Shaping a helical minibinder against a HIT domain protein

The starting design is a minibinder of 65 residues that lays its second and third helices against a HIT domain-containing protein from Actinomycetes. Every structure described here, like every gain, loss or lack of change in binding, is a computed estimate rather than a measurement.

Target sequence: MTEQDERSVFTRIIAGEIPADVVYDGERLIAFKDIAPQAPVHLLVVPKTEQYRDVVELAAGDPGLLAELVATAKSLAAVYADGDFRLIFNTGANAGQTVFHVHAHVLGTPAGGLEEGSLAKK

Starting binder sequence: SSEEERQRWFEEQAREVNRLVAEKGGGSPQFMKVFDLFKRLLDSGKYDSGDENYILKLLKKMLNQ

Here is the predicted structure of the unmutated complex.
């Protein structure tokens, strides 16, 4: 087992090792469509660094990057949805976090609104 | 133990993917690269990671395309 085998799946997507439907590729952030969407628009917005496992670590370690993530989510909601969105960070396994590389779920619709049951489950 | 149960489940999923690939006459080069990664992660013992589960879901999605 090597350190390359320990990289998160999101780092492997960033490196081009596994495919994703990428909708934004910035200097510090990437965004792509969730492979099992829970809403008509379901994007993941992910810092390219593996340094932070959850939003608590990101907020403490690089609050500027967190702010950039939120702004990116709004811009993506304007393009792919009607501009309104839910931004969800699952923190910890009991809250549904399965990949411990910080990421946000952006949930929205092209028109109308989100139904209450459209919460991210990852 | 629950760790052993999860390992067996992932091993069963790897066998299922092998059967599906054979049924479809092989996988694309990109699919086979991702499947190689999945098998390598499974052999390393990272079977309870969300990373392995994500990759498995991706492999099954790729086979349905």

From helix 3, the binder's Tyr54, Ile55, Leu58 and Met62 cover a hydrophobic patch formed by the target's Val9, Phe10, Ile13, Ile18, Pro19 and Ile35. Binder Asp51 hydrogen-bonds to the backbone of target Val9. From helix 2, Gln30 rests on target Pro19, Leu37 lies against target Arg12 and Ile18, and Arg40 forms a salt bridge with target Asp5. Mutations always refer to the binder, and each design is built on and compared with the baseline, the best design so far.

The first design, K33F/D51H/K57A, is predicted to bind more weakly than the start. The two lysines only graze the target, whereas Asp51 sits against target Ser8 and Val9. A histidine ring may be a poor substitute for that small hydrogen-bonding carboxylate, but the variant cannot be placed reliably on the target, so this is an inference.

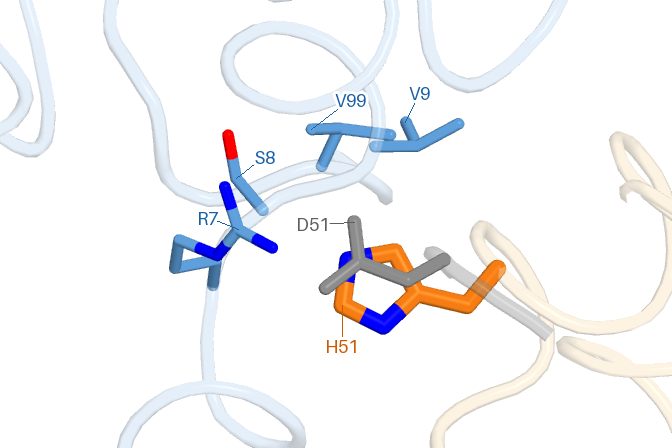
D51H is overlaid on the earlier pose near target Arg7, Ser8, Val9 and Val99, with the old side chain gray, the new one orange and target residues blue. The close-ups each come from a single predicted structure, whose polar contacts are dashed; a bond that most other predictions lack is treated as absent in the text.

With S44K/D51N/M62W, predicted binding is about the same, and the baseline stays. Asn51, close to aspartate in shape, keeps the hydrogen bond to target Val9, which suggests that a negative charge is dispensable here. Trp62 rests on target Pro19 as methionine does, while Lys44 gives up the serine's contact with target Met1 and just brushes Asp5.

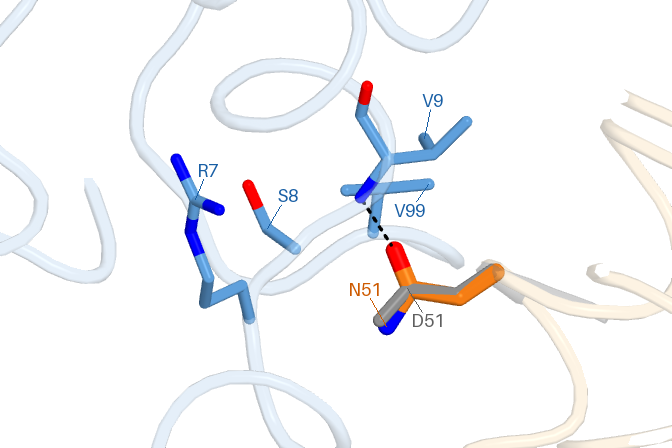
D51N is shown with target Arg7, Ser8, Val9 and Val99.

Q30T/L37W is expected to bind more weakly and is set aside. In the baseline, Leu37 fits against target Arg12 and Ile18, and Gln30 reaches target Pro19. Tryptophan may be too bulky for the first site, or threonine too short for the second, though no dependable structure emerges to show either.

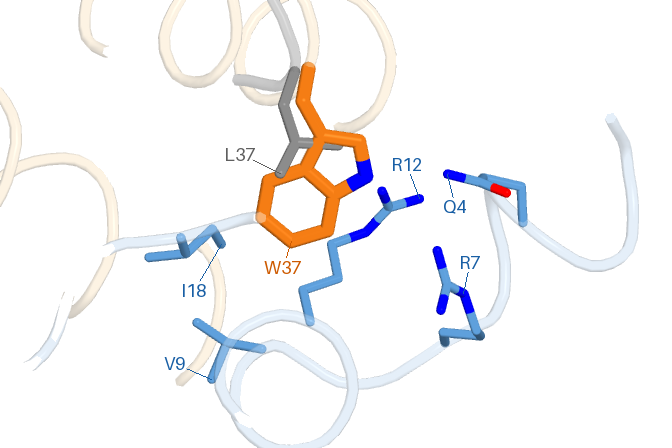
L37W appears among target Gln4, Arg7, Val9, Arg12 and Ile18.

Weaker binding is also predicted for K33E/K46I/L58Q, whose position on the target is uncertain. Glutamine puts a polar amide where Leu58 covers the nonpolar Pro19 and Ile35 of the target, and Glu33 could repel target Glu17. Ile46 also removes a positive charge near target Glu6, so any of the three could contribute.

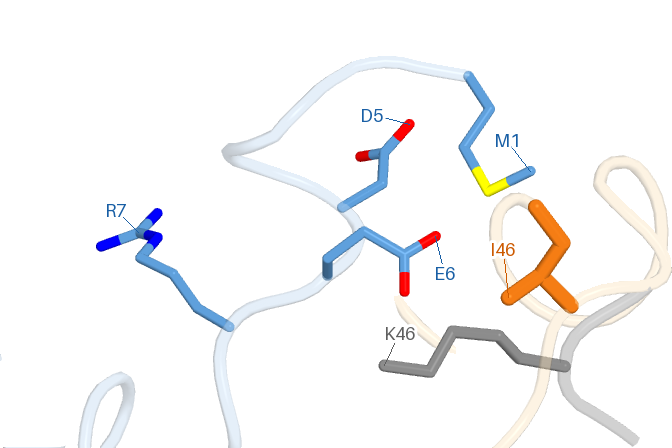
K46I is superimposed on the earlier pose beside target Met1, Asp5, Glu6 and Arg7.

The design Q30E/R40E is predicted to bind more weakly. Reversing the charge at position 40 replaces the salt-bridge partner of target Asp5 with a residue likely to repel it, and Glu30 brings a charge to the contact with target Pro19. Both are plausible costs, although the new contacts cannot be established. The starting design remains the baseline.

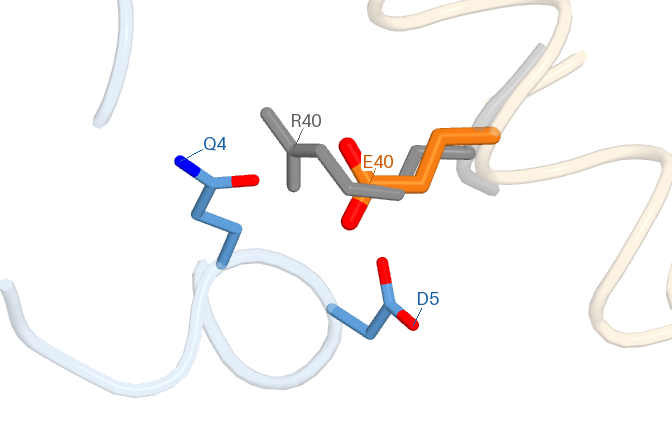
R40E is drawn with target Gln4 and Asp5.

K46S/K57T is predicted to bind more tightly and becomes the baseline. Where Lys57 only skims target Ile35, threonine settles against it, and its short, branched side chain plausibly extends the hydrophobic face of helix 3. Position 46 trades a faint contact with target Glu6 for one with Met1. The pair comes out ahead even though binder Asp51 loses its hydrogen bond to target Val9.

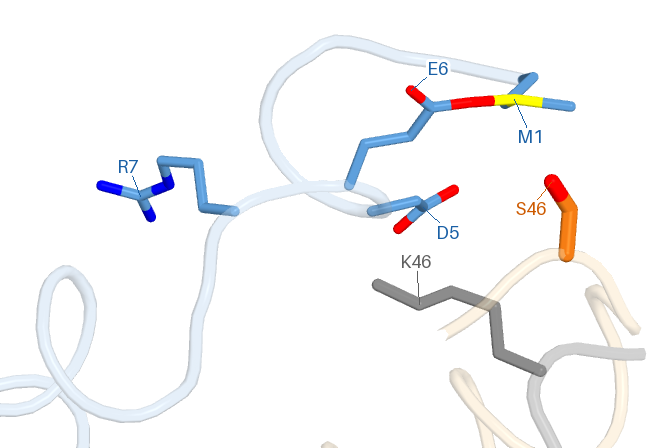
K46S is shown near target Met1, Asp5, Glu6 and Arg7.

For R40H/Y54V, the prediction is much weaker binding, with no trustworthy placement. Tyr54 spans target Val9, Phe10, Ile13 and Ile35, and valine is probably too small to fill that space. Histidine, mostly uncharged at neutral pH, is also unlikely to preserve the salt bridge from Arg40 to target Asp5.

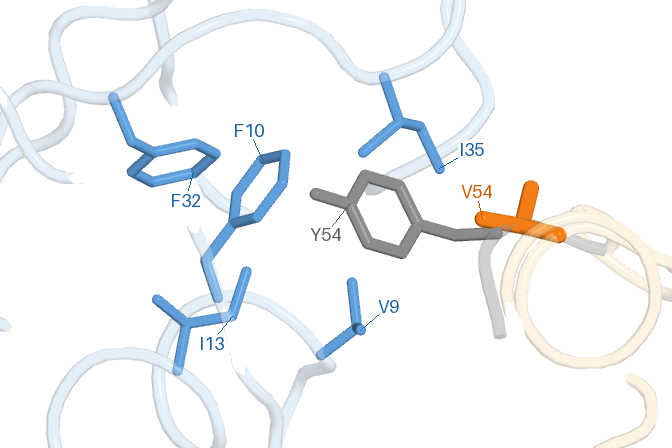
Y54V is laid onto the earlier pose among target Val9, Phe10, Ile13, Phe32 and Ile35.

L41Y/Y54F is likewise predicted to bind far more weakly. Phenylalanine keeps the ring that faces the target's hydrophobic patch and lacks only the hydroxyl, while Tyr41 adds bulk where leucine lightly meets target Asp5 and Arg12. The hydroxyl may matter, or the new ring at 41 may crowd the interface. With the bound arrangement unresolved, these explanations cannot be separated.

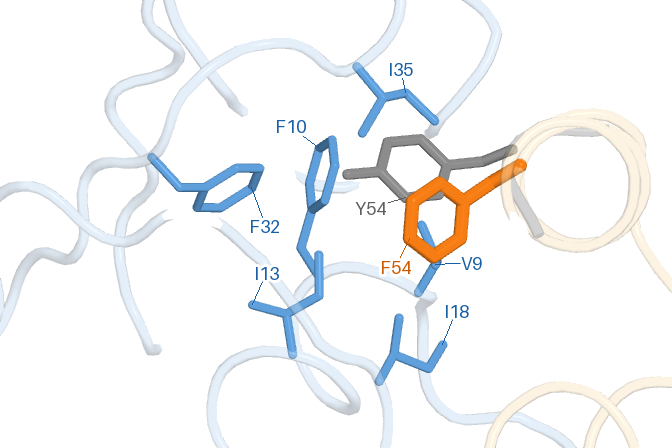
Y54F is overlaid on the earlier pose with target Val9, Phe10, Ile13, Ile18, Phe32 and Ile35.

R40Y/K61V brings a large drop in predicted binding, so the baseline holds. In that baseline, Arg40 pairs with target Asp5 and Lys61 hydrogen-bonds to the backbone of target Ile35. Tyrosine cannot form the salt bridge, and a valine side chain cannot donate the hydrogen bond. Losing a polar link from each helix may be why no clear binding mode is found.

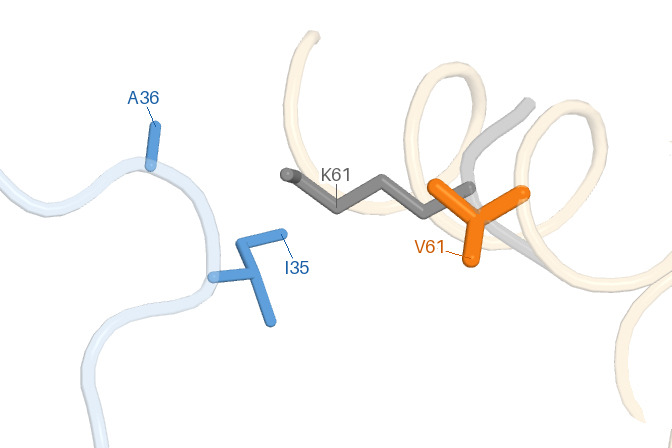
K61V is placed on the earlier pose next to target Ile35 and Ala36.

The design D43A/D48E/N53Q is expected to bind more tightly, and all three mutations carry forward. Asp48, in the binder's loop, hardly reaches target Thr98 and Phe100. Glutamate, longer by one methylene, lies against Phe100 and forms a salt bridge with target Arg53. That added reach is the likeliest explanation, since positions 43 and 53 have no lasting target contact, but it is not tested alone.

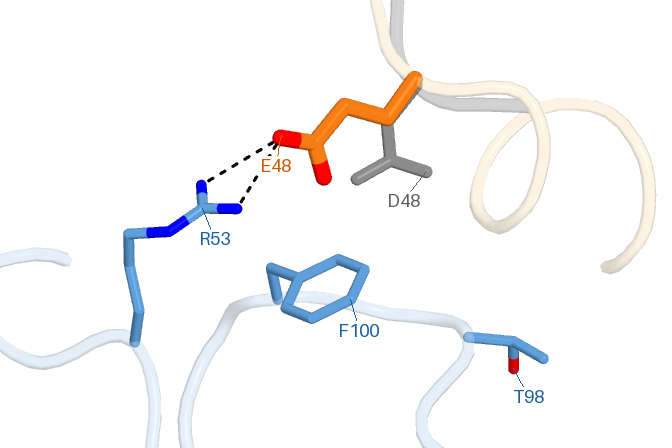
D48E is shown with target Arg53, Thr98 and Phe100.

Predicted binding tightens again with N18A/S46K, giving a new baseline. The restored lysine lies against target Glu6, a suitable neighbour for a positive side chain, whereas Ser46 in the preceding baseline rests on target Met1. Ala18 makes no steady target contact, but alanine favors a helix more than asparagine does and may stabilize helix 1. The return of lysine hints that the earlier gain from K46S/K57T owes more to the threonine.

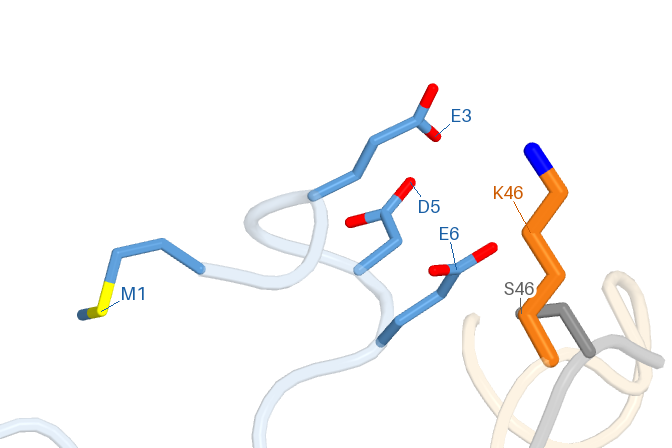
S46K appears beside target Met1, Glu3, Asp5 and Glu6.

E4A/S49A is predicted to bind far more tightly, and both mutations are kept. Neither position holds a steady contact with the target before or after, so contacts do not explain the gain. One possibility is that alanine firms up the helices, including the start of helix 3, where position 49 lies between the binder's Glu48 and Asp51.

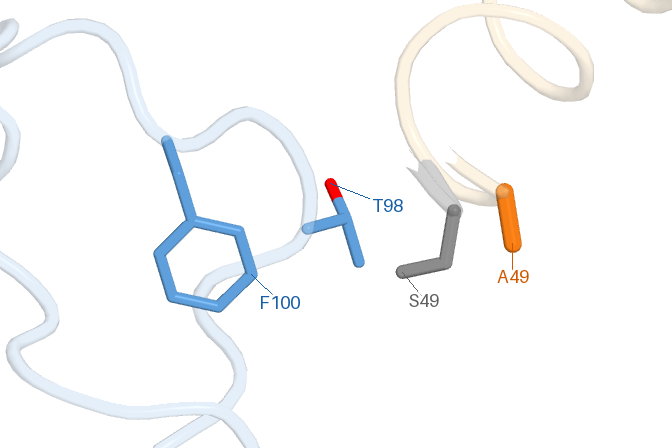
S49A is drawn with target Thr98 and Phe100.

With L37N/L58Y, the binder is expected to bind much more weakly and has no well-defined place on the target. Both leucines cover nonpolar surface, Leu37 at target Ile18 and Arg12, and Leu58 at target Pro19 and Ile35. Asparagine is polar and tyrosine considerably larger, so either may spoil the fit. Together with the designs containing L37W and L58Q, this suggests that both size and hydrophobicity matter at these sites.

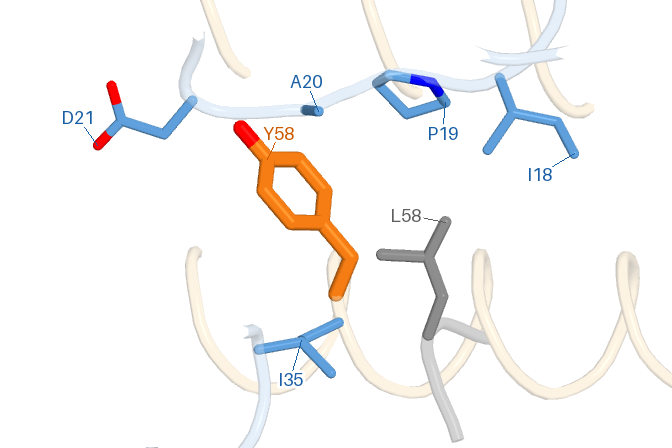
L58Y is shown among target Ile18, Pro19, Ala20, Asp21 and Ile35.

V17I/L41I/E52M is predicted to bind more tightly and takes over as the baseline. Ile41 sits against target Arg12, which leucine only brushes, and binder Asp51 regains its hydrogen bond to the backbone of target Val9. The branching of isoleucine may better suit the aliphatic stretch of the arginine. Positions 17 and 52 have no persistent target contact, so any contribution from them is probably indirect.

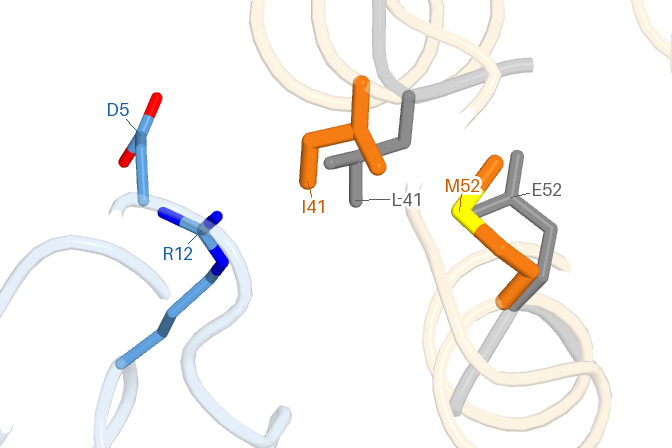
L41I and E52M are shown with target Asp5 and Arg12.

Much weaker binding is predicted for D51Y/I55Q, and its bound geometry is uncertain. Both original residues meet target Val9, with Asp51 bonding to its backbone and Ile55 bridging it to target Ile18. A large ring at the first position and a polar amide at the second probably disturb this closely fitted region.

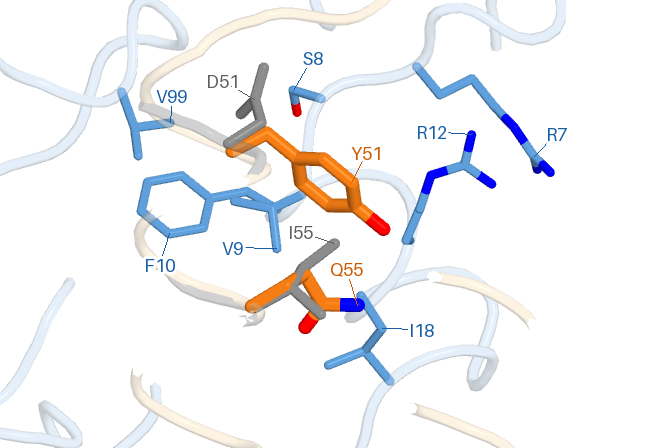
D51Y and I55Q are overlaid on the earlier pose near target Arg7, Ser8, Val9, Phe10, Arg12, Ile18 and Val99.

K46N/D51Y is also predicted to bind far more weakly. Asn46 gains a hydrogen bond to target Glu6, binder Met62 comes against target Pro19, and Tyr51 spreads over target Arg7, Ser8, Val9 and Val99. However, the hydrogen bond to the Val9 backbone is gone. Earlier baselines manage without that bond, so the bulk of tyrosine may matter too, as may the lost charge at 46. Touching more of the target does not ensure tighter predicted binding.

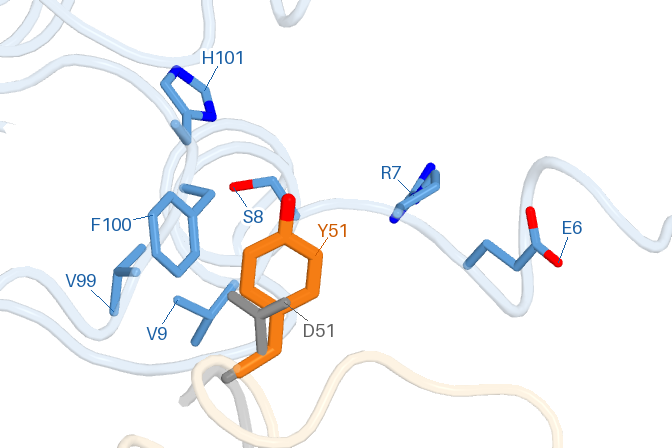
D51Y is drawn with target Glu6, Arg7, Ser8, Val9, Val99, Phe100 and His101.

L20R/A22E/E48R leaves predicted binding essentially unchanged and is not adopted. Positions 20 and 22 make no steady target contact, while Arg48 turns the salt bridge with target Arg53 into a meeting of like charges. Binder Arg40 regains its salt bridge with target Asp5, which may compensate, although it also nears the positive Arg12 of the target. The pairing at position 48 therefore appears dispensable in this setting.

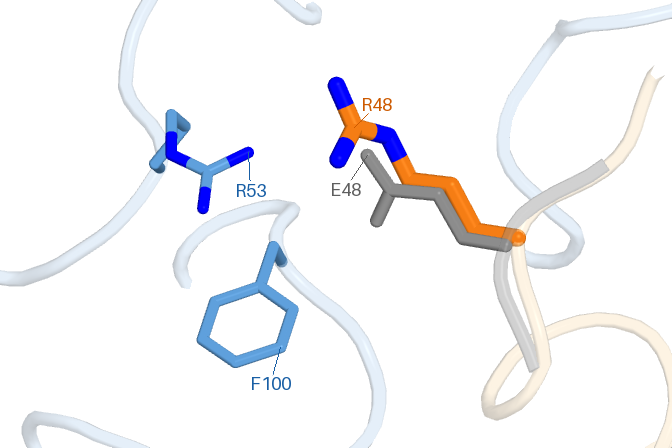
E48R is shown beside target Arg53 and Phe100.

The best design overall is the baseline reached with V17I/L41I/E52M. It carries E4A/V17I/N18A/L41I/D43A/D48E/S49A/E52M/N53Q/K57T relative to the start, is predicted to bind far more tightly, and has a confidently modelled interface.

Final binder sequence: SSEAERQRWFEEQAREIARLVAEKGGGSPQFMKVFDLFKRILASGKYEAGDMQYILTLLKKMLNQ

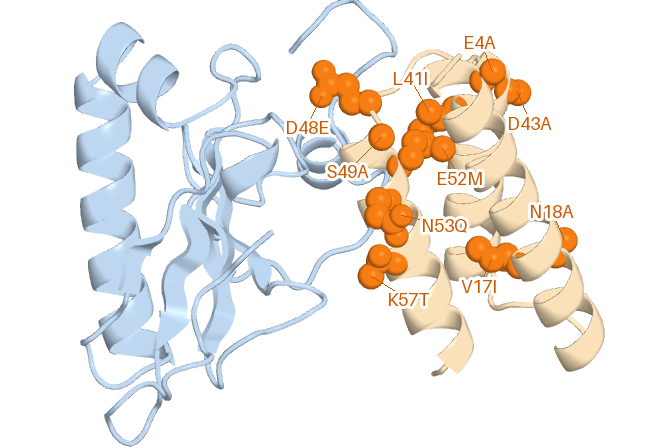
The whole final complex is shown with the target in pale blue, the binder in pale orange and the side chains that differ from the start as orange spheres.

Against this target, the predictions favor a closely fitted hydrophobic face. On the binder, that means Tyr54 over target Val9, Phe10, Ile13 and Ile35, with medium-sized aliphatic residues at 37, 55 and 58 covering the surface around target Ile18 and Pro19. Binder Gln30 and Val34 also meet Pro19, and the branched Ile41 and Thr57 extend the packing onto target Arg12 and Ile35, respectively.

Around that face, the predictions favor a small hydrogen-bonding residue at 51, aspartate or apparently asparagine, for the backbone of target Val9, and lysine at 61 for the backbone of target Ile35. Binder Lys46 and Glu48 complement target Glu6 and Arg53, though the charge pairs at the rim seem more flexible than the core. Alanines outside the contact surface repeatedly accompany predicted gains, perhaps by supporting the helices. Since the mutations come in groups, the warnings for single positions are inferences, but the predictions argue against rings at 51, replacing Tyr54, polar residues at 37, 55 or 58, large aromatics at 37, 41 or 58, and an acid at 40 facing target Asp5.